A nanobody against an acidic helix of an Smr domain

A helix lined with carboxylates is an awkward thing to recognize. Its acidic groups are well solvated, so a binder that covers them must replace their water with hydrogen bonds or opposite charges, while also fitting the nonpolar surface between them. Such a helix formed the heart of the site on this target, an Smr domain-containing protein from a Spirochaetota bacterium. No experiment lies behind what follows, since the structures and the reported effects on binding were all computed.

Target sequence: MIKGNTDNSDEYIIIELSDTIDLHCFHPKDIKGILDEFLDNALTKRYKKVEIIHGKGKSVNKSIVHNYLKQDPRIINFFDKPGNWGTTVVILKNGE

Starting nanobody, the first baseline: QVQLQESGGGLVQPGGSLRLSCTASESIDSFRTMGWYRQISGKERELVARIYRILGVADYSDSVKGRFTITRDNTKNTVYLQMNSLKRGDTAVYYCNARRVVDGEREDIWGQGTQVTVSS

Co-folded model of the target and the binder:
């Protein structure tokens, strides 16, 4: 993640958050907070479905993502993307 | 109890600029997000700009992109909204918002609001 200003806090890089997030470049310790922020934005924009890219197999990120989603009341359900086990599809409560 | 103190509102002519400030009573690192909402008379409160702390990005409504800039200063526990090229349609009460997660519960903290009036 790149901030546009590292010597003071006056500006951030303007990035539109979409219905998909790739977690590969984030530190595992930050994943829970990132998910909260990502899902918060998704609900604000009234997305019904989002995708979280975390990596295949038994990656540390996948475990963190799935454990988080099990406990988040904003989620209807989630499942592995068909044909792409490195991505989790999340169904959100609409209009929350 | 966390408090948010807004300042910087006022009367300005179209094309003018204002800078809103929002100072928190505790470290702004404790908040997941901080930002600005506004309520145009007769309408629902709407997002203007919001900083996502961990993602490190700012999000803007389409109506203010390119004209407004949100920034924060951790040393002053303050978030700013620089509003340039103001239009009459920007007239509203502007509210500071901070959100945190405490014991799994999301809390919204709101300022009292500051009036911005764009009029000639």
């Amino acid at each position: 993640m790149i901030k546009g200003n590292t010597d003071n806090s006056d500006e951030y890089i303007i990035i539109e958050l979409s219905d998909t997030i790739d977690l590969h470049c984030f530190h595992p310790k930050d994943i829970k907070g990132i998910l909260d922020e990502f899902l918060d934005n998704a609900l604000t924009k009234r997305y019904k479905k989002v995708e979280i890219i975390h990596g295949k197999g038994k990656s540390v990120n996948k475990s963190i993502v799935h454990n988080y989603l099990k406990q988040d009341p904003r989620i209807i359900n989630f499942f592995d993307k068909p044909g792409n086990w490195g991505t989790t599809v999340v169904i959100l409560k609409n209009g929350e | 109890q966390v408090q948010l103190q807004e300042s910087g509102g006022g009367l300005v002519q179209p094309g003018g600029s204002l800078r809103l400030s929002c100072t928190a009573s505790e470290s702004i690192d404790s908040f997941r997000t901080m930002g600005w909402y506004r309520q145009i008379s007769g309408k629902e409160r709407e997002l203007v700009a919001r900083i996502y702390r961990i993602l490190g990005v700012a999000d803007y409504s389409d109506s203010v992109k390119g004209r407004f800039t949100i920034t924060r200063d951790n040393t002053k526990n303050t978030v700013y909204l620089q509003m340039n090229s103001l239009k009459r349609g920007d007239t509203a009460v502007y509210y500071c918002n901070a959100r945190r997660v405490v014991d799994g519960e999301r809390e919204d903290i709101w300022g009292q609001g500051t009036q911005v009036t764009v009029s000639s």

Both chains are numbered sequentially, without an antibody numbering scheme. Each trial mutated the nanobody and was compared with the baseline, the best design up to that point.

The first trial changed Leu55 to Ile in CDR2. The leucine lay against the target's Phe26, Ile34 and Glu37, and its backbone hydrogen-bonded to Glu37. Predicted binding was essentially unchanged, and Leu55 stayed. Isoleucine kept the backbone bond and traded Phe26 for the target's Leu17 and Phe38, apparently an even exchange of nonpolar surface.

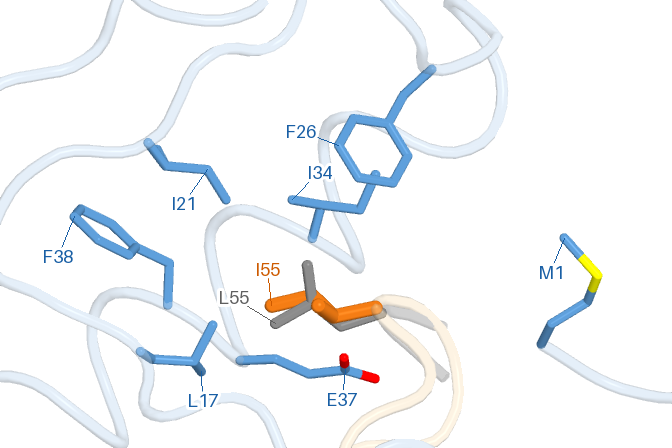
Leu55 to Ile near target Phe26, Ile34, Glu37 and Phe38, with the old side chain gray, the new one orange and target residues blue. In every panel, a dashed line is a polar contact in that particular model; the text counts only contacts that most of the models share.

Next came Arg32 to Trp in CDR1, where the arginine rested on the target's Asp36 and Glu37 and formed a salt bridge with Asp36. The result was a predicted loss. Tryptophan touched Gly33 and Asp36 of the helix but gave up both the salt bridge and Glu37, and its bulk probably offered too little in return.

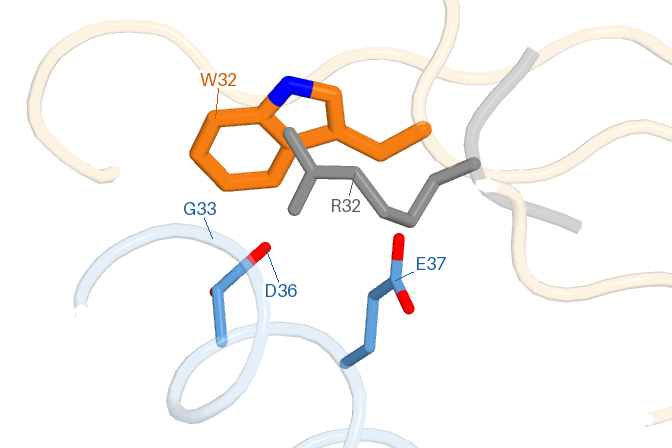
Arg32 to Trp beside target Gly33, Asp36 and Glu37.

Gly56 to Arg added a long side chain at a CDR2 position that only grazed the target's Tyr12. Neither gain nor loss was predicted, so glycine remained. The arginine leaned on Tyr12, but binder Arg106 lost its bonds to the target's Tyr68 and Asp72, which may have offset any benefit.

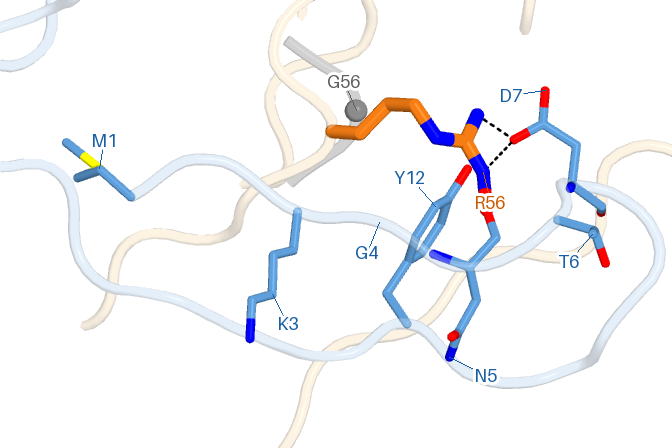
Gly56 to Arg with target Tyr12 and N-terminal residues including Asp7.

The fourth trial combined Arg32 to His, Tyr52 to His and Val57 to Phe. Arg32 had paired with the target's Asp36. In CDR2, Tyr52 had covered the target's Leu17, Glu37 and Asn41, hydrogen-bonding to the last, while Val57 touched Leu17. A large predicted loss followed. The variant could not be placed reliably on the target, and no single mutation could be blamed.

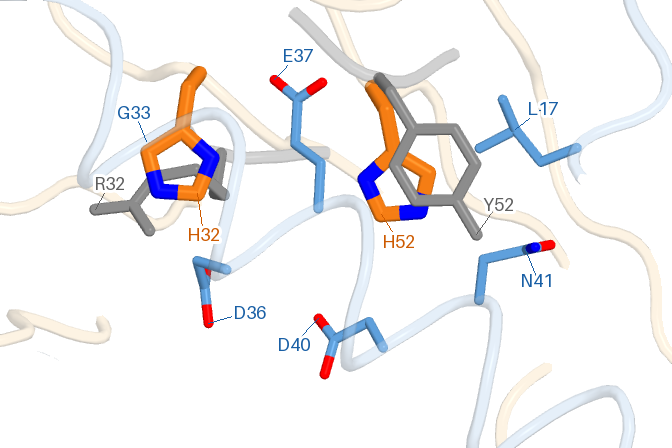
Arg32 to His and Tyr52 to His with target Asp36, Glu37, Asp40 and Asn41.

Tyr52 to Arg, Val57 to Ser and Asp59 to Tyr were then tried together, replacing both residues that lay on the target's Leu17 and the aspartate that paired with its Lys45. This too brought a large predicted loss, with no dependable binding geometry. Giving up ring packing, nonpolar contact and a salt bridge at once may have left CDR2 too little to hold.

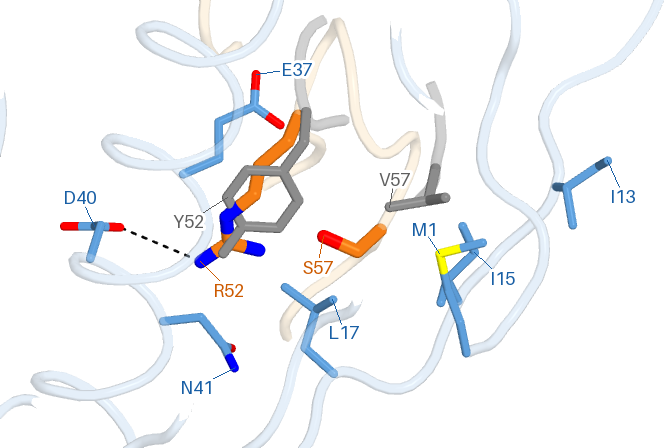
Tyr52 to Arg and Val57 to Ser with target Leu17, Glu37 and Asn41.

Arg32 to Tyr returned to the residue that bridged to the target's Asp36 and lay over Glu37. It gave a predicted gain and became the baseline. Tyrosine spanned Asp36, Glu37 and Asp40 of the helix. Nearby, binder Arg50 gained a hydrogen bond to the target's Asn41, and the side-chain bond of Tyr52 switched from Asn41 to Asp40. Since tryptophan had also removed the charge, the difference probably lay in how well the smaller, hydroxyl-bearing ring fitted along the helix.

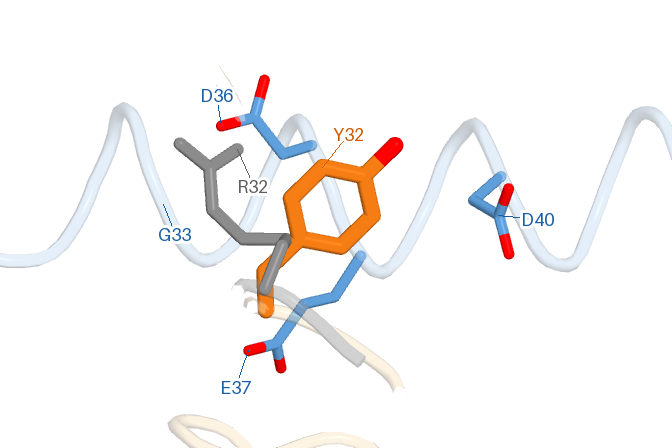
Arg32 to Tyr beside target Asp36, Glu37 and Asp40.

Ile54 to Tyr altered a CDR2 residue that sat on the target's Gly33, Ile34 and Glu37, with a backbone bond to Glu37. A loss was predicted. Tyrosine kept these contacts without adding any, and binder Leu55 came away from the target's Phe26. In this setting the ring seemed to disturb its neighbor for no return.

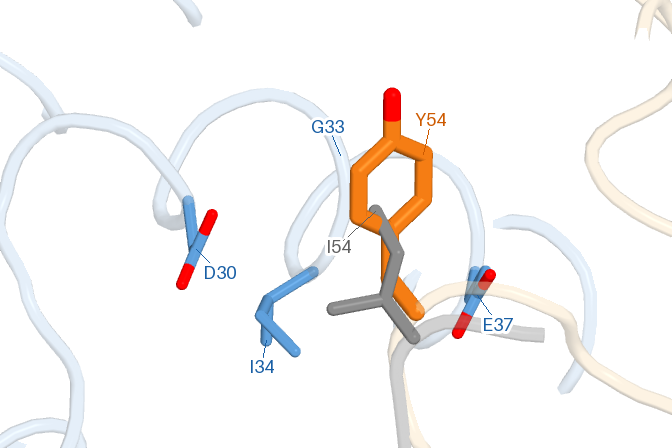
Ile54 to Tyr with target Asp30, Gly33, Ile34 and Glu37.

The eighth trial made Tyr52 to Pro, Ile54 to Leu and Asp59 to Asn. Tyr52 had hydrogen-bonded to the target's Asp40 and the Asn41 backbone, Ile54 had lain on the helix, and Asp59 had paired with the target's Lys45. The predicted loss was large, and the pose uncertain. Proline cannot make tyrosine's hydrogen bonds and may have bent the loop, though its share was not isolated.

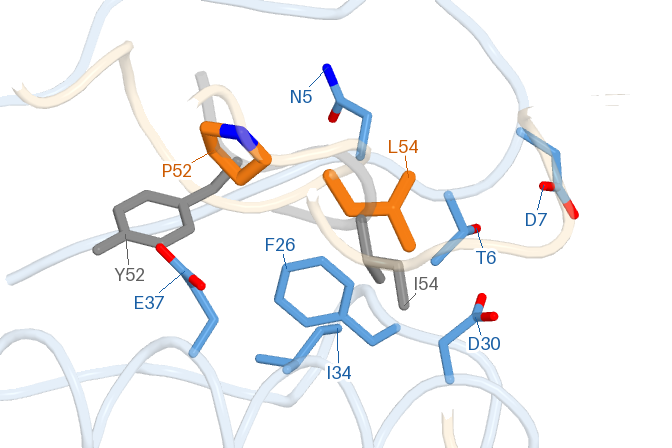
Ile54 to Leu and Tyr52 to Pro with target Phe26, Asp30, Ile34 and Glu37.

Gly104 to Ala added a methyl group in CDR3, at a position with no persistent target contact. It produced a large predicted loss. Alanine made no lasting contact either, while binder Tyr32 left the target's Asp40 and Arg50 lost its bond to Asn41. An indirect effect on loop shape was possible, but the contacts did not explain so large a change.

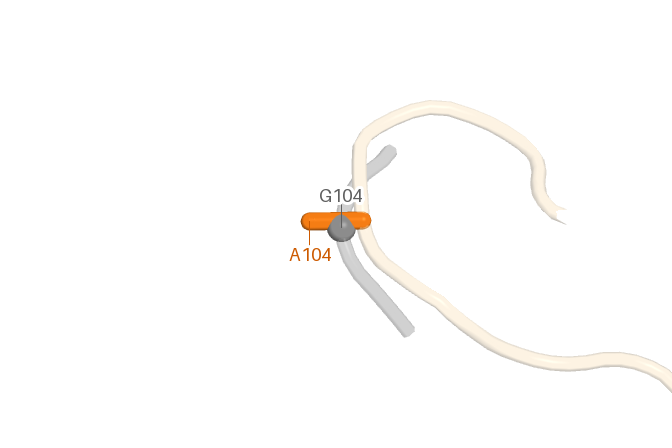
Gly104 to Ala, with no target residue close enough to draw.

Asp103 to Glu lengthened the adjacent residue, which likewise had no stable partner on the target. Again the prediction was a large loss. The glutamate found no partner, and distant CDR2 contacts disappeared, including a backbone bond from Ala58 to the target's Ile13 and the salt bridge from Asp59 to its Lys45. How the mutation caused this was unclear.

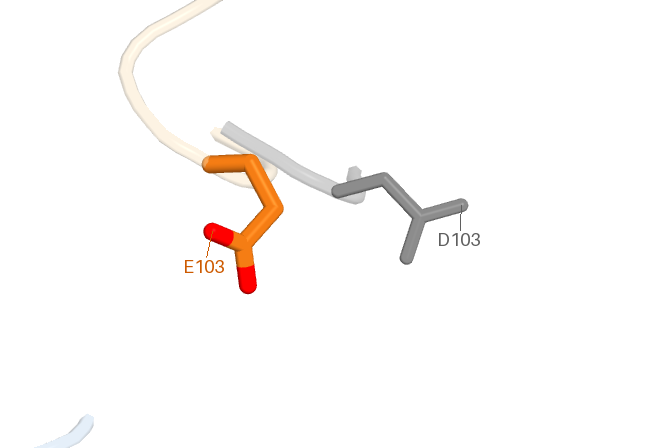
Asp103 to Glu, with no target residue within drawing range.

Gly56 to Leu, Val57 to Tyr and Arg106 to Ile formed the next set. Gly56 had brushed the target's Tyr12 and Ile13, Val57 had touched its Ile15 and Leu17, and Arg106 in CDR3 had bridged to its Asp36 and Asp72. A large predicted loss came with no trustworthy pose. Crowding in CDR2 and the removal of a positive charge were both plausible causes.

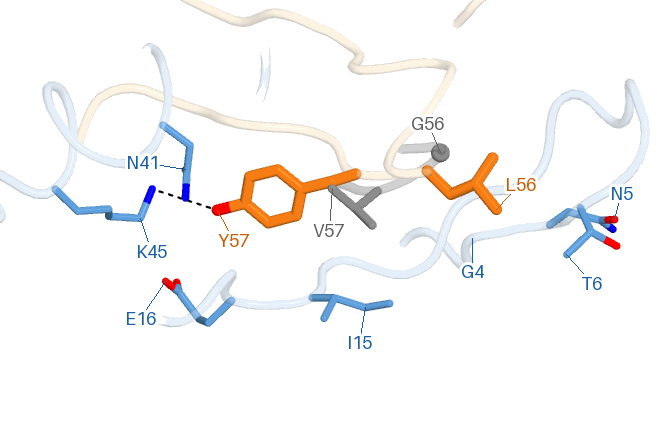
Val57 to Tyr and Gly56 to Leu with target Ile15, Glu16, Asn41 and Lys45.

The twelfth trial joined Ile51 to Glu, Ile54 to Asn and Arg99 to Tyr. The isoleucines had rested on the target's Tyr12 and its helix, respectively, and Arg99 in CDR3 had paired with its Asp40. The set led to a large predicted loss and no well-defined complex. It stripped away nonpolar surface and made the binder more negative, both likely handicaps against an acidic site.

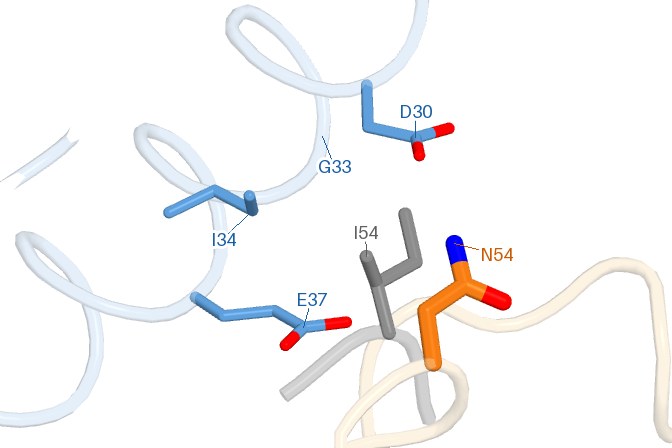
Ile54 to Asn, overlaid on the baseline pose, with target Asp30, Gly33, Ile34 and Glu37.

Ile54 to Tyr, Val57 to Thr and Gly104 to Ala were then combined. Ile54 had covered the target's Gly33, Ile34 and Glu37, Val57 its Ile15 and Leu17, and Gly104 nothing consistently. Together they yielded a predicted gain, and all three entered the baseline.

The binder shifted on the helix. Tyr54 now hydrogen-bonded to the target's Asp30, the Ala104 backbone to its Lys32, Tyr32 to its Asp36 and Thr33 in CDR1 to its Glu37. Thr57 still touched the target's Leu17. Two of these mutations had been predicted losses alone, so the new pose probably gave them partners they had lacked. Thr57 was never tested alone, and the credit belonged to the combination.

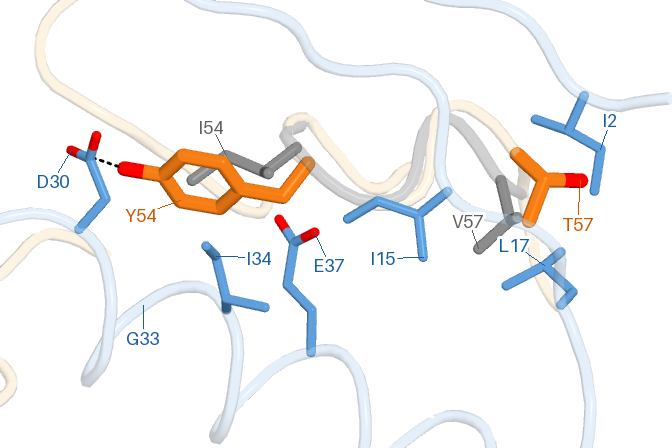
Ile54 to Tyr and Val57 to Thr with target Leu17, Asp30, Ile34 and Glu37.

Val101 to Leu extended a CDR3 residue that scarcely reached the target's Lys32 and Gly33. A predicted gain carried it into the baseline. Leucine settled against Lys32, with no other contact changes apparent. A lysine has a nonpolar stem beneath its charge, and the longer side chain probably reached it.

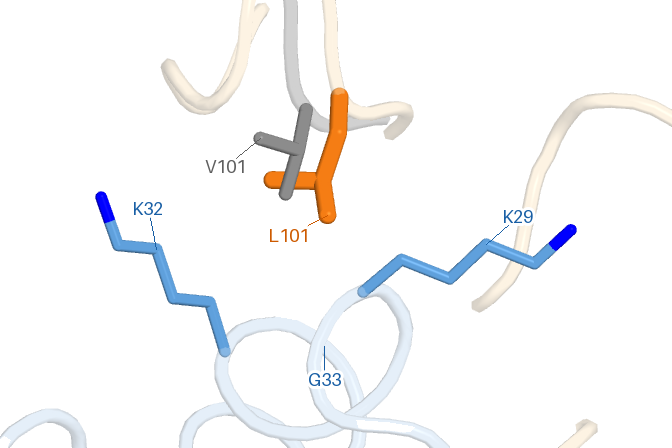
Val101 to Leu beside target Lys29, Lys32 and Gly33.

Thr33 to Ala removed the hydroxyl that bonded to the target's Glu37. This caused a large predicted loss, and the complex could no longer be modelled with confidence. The small polar side chain apparently helped to fix the binder's position on the helix.

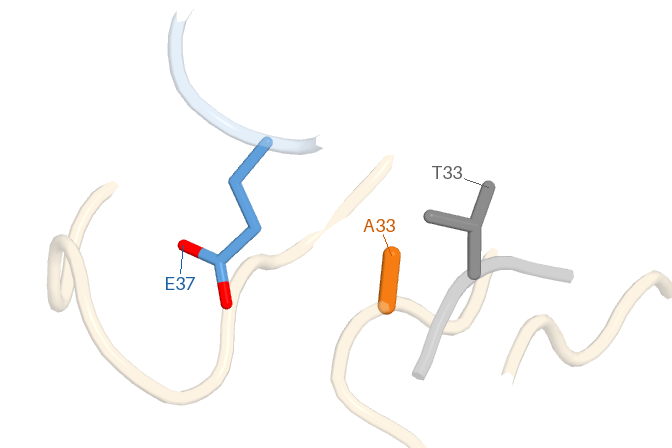
Thr33 to Ala beside target Glu37.

The sixteenth trial made Tyr32 to Asn, Leu101 to Asn and Arg106 to Lys. Tyr32 had lain along the helix and bonded to the target's Asp36, Leu101 had rested on its Lys32, and Arg106 had paired with Asp36. The outcome was a large predicted loss. Lys106 kept the salt bridge, but Asn32 only skimmed the helix and Asn101 had no regular contact. Binder Thr33 and Arg50 also lost their bonds to the target's Glu37 and Asp40. Lost packing was the likelier cause, though the mutations were not separated.

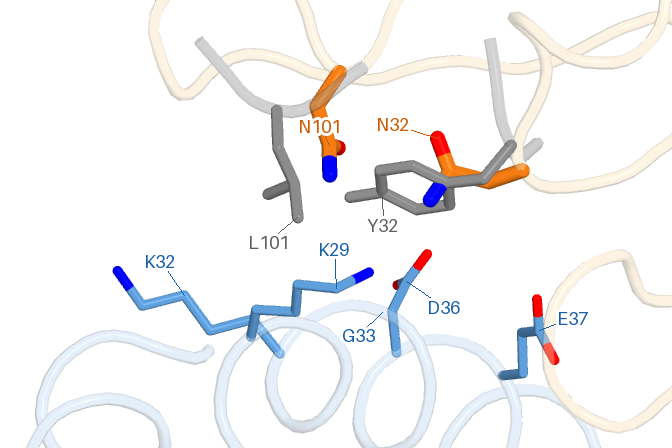
Tyr32 to Asn and Leu101 to Asn with target Lys32, Gly33, Asp36 and Glu37.

Thr33 to Asn put a different polar group in place of the hydroxyl bonded to the target's Glu37. It registered as a predicted loss. Asparagine bonded to Glu37 through the backbone and reached the target's Asp40, while binder Arg50 lost its salt bridge to Asp40 and Tyr54 its bond to Asp30. Taken with the alanine result, this suggested that the position needed both a hydrogen-bond donor and threonine's short reach.

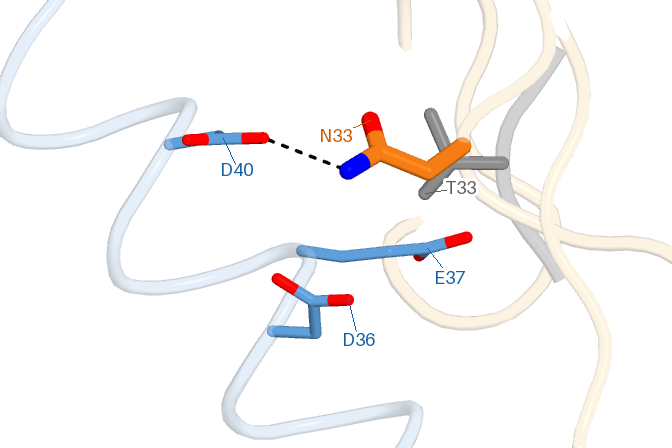
Thr33 to Asn with target Asp36, Glu37 and Asp40.

Tyr32 to Asn, Tyr54 to Phe and Ala104 to Gly changed residues that hydrogen-bonded to the target's Asp36, Asp30 and Lys32, respectively. For this set, a large loss was predicted. All of those bonds vanished, as did the one from binder Thr33 to the target's Glu37, although Phe54 preserved the ring packing. The polar contacts seemed to support one another, but their separate values remained unknown.

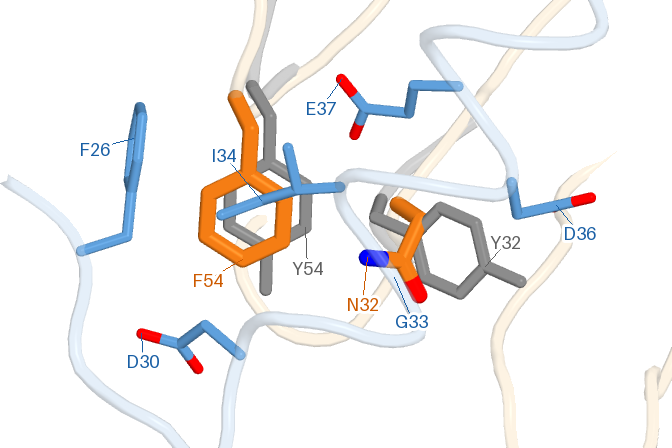
Tyr54 to Phe and Tyr32 to Asn with target Asp30, Ile34, Asp36 and Glu37.

Tyr32 to His placed a smaller ring where tyrosine covered the target's Gly33, Asp36 and Glu37 and bonded to Asp36. The change was a predicted loss. Histidine retained the Asp36 bond, but the pose moved, breaking the links from binder Thr33, Arg50 and Ala104 to the target's Glu37, Asp40 and Lys32. The shorter ring probably could not hold its bond and leave its neighbors in register.

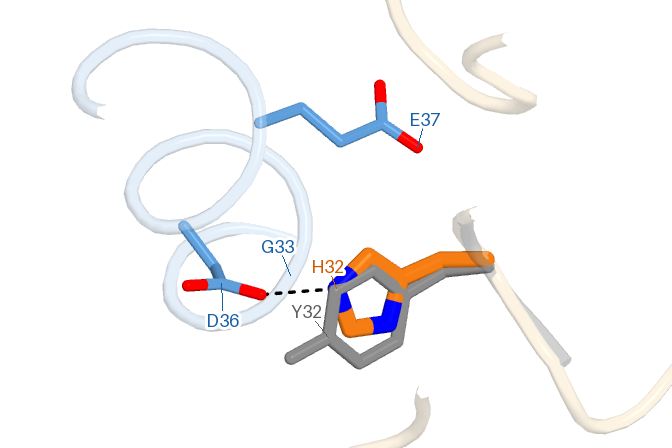
Tyr32 to His with target Gly33, Asp36 and Glu37.

The best design was therefore the one from the fourteenth trial, carrying Arg32 to Tyr, Ile54 to Tyr, Val57 to Thr, Val101 to Leu and Gly104 to Ala. It showed a large predicted gain over the start, with a confidently modelled interface.

Final nanobody: QVQLQESGGGLVQPGGSLRLSCTASESIDSFYTMGWYRQISGKERELVARIYRYLGTADYSDSVKGRFTITRDNTKNTVYLQMNSLKRGDTAVYYCNARRLVDAEREDIWGQGTQVTVSS

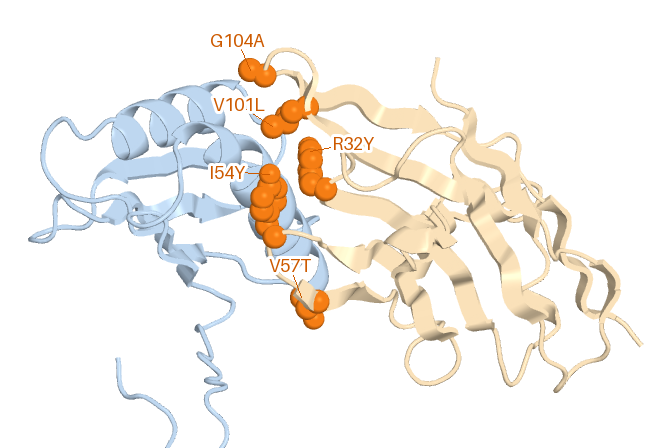
The final complex, with the target pale blue, the binder pale orange and side chains that differ from the start shown as orange spheres.

The predictions favored a binder that met the target's helix with flat rings and well-placed hydrogen-bond donors. The target's Glu37 was the hub, bonded by binder Thr33 and by the backbone of residues 53 to 55. Tyr32 suited the target's Asp36, Tyr52 lay over its Glu37, Asp40 and Asn41, and Tyr54 reached its Asp30 once the pose allowed. Around them, binder Arg50, Arg99 and Arg106 supplied positive charge to Asp36 and Asp40, while Leu101 and the Ala104 backbone engaged the target's Lys32.

The predictions disfavored a larger or smaller ring at binder position 32, replacing Thr33 with alanine or asparagine, and sets of mutations that removed Tyr52 or the CDR3 arginines. They also counseled care at CDR3 positions 103 and 104, where small changes mattered without direct contact. Above all, they favored side chains that kept the whole network of bonds in register along the helix.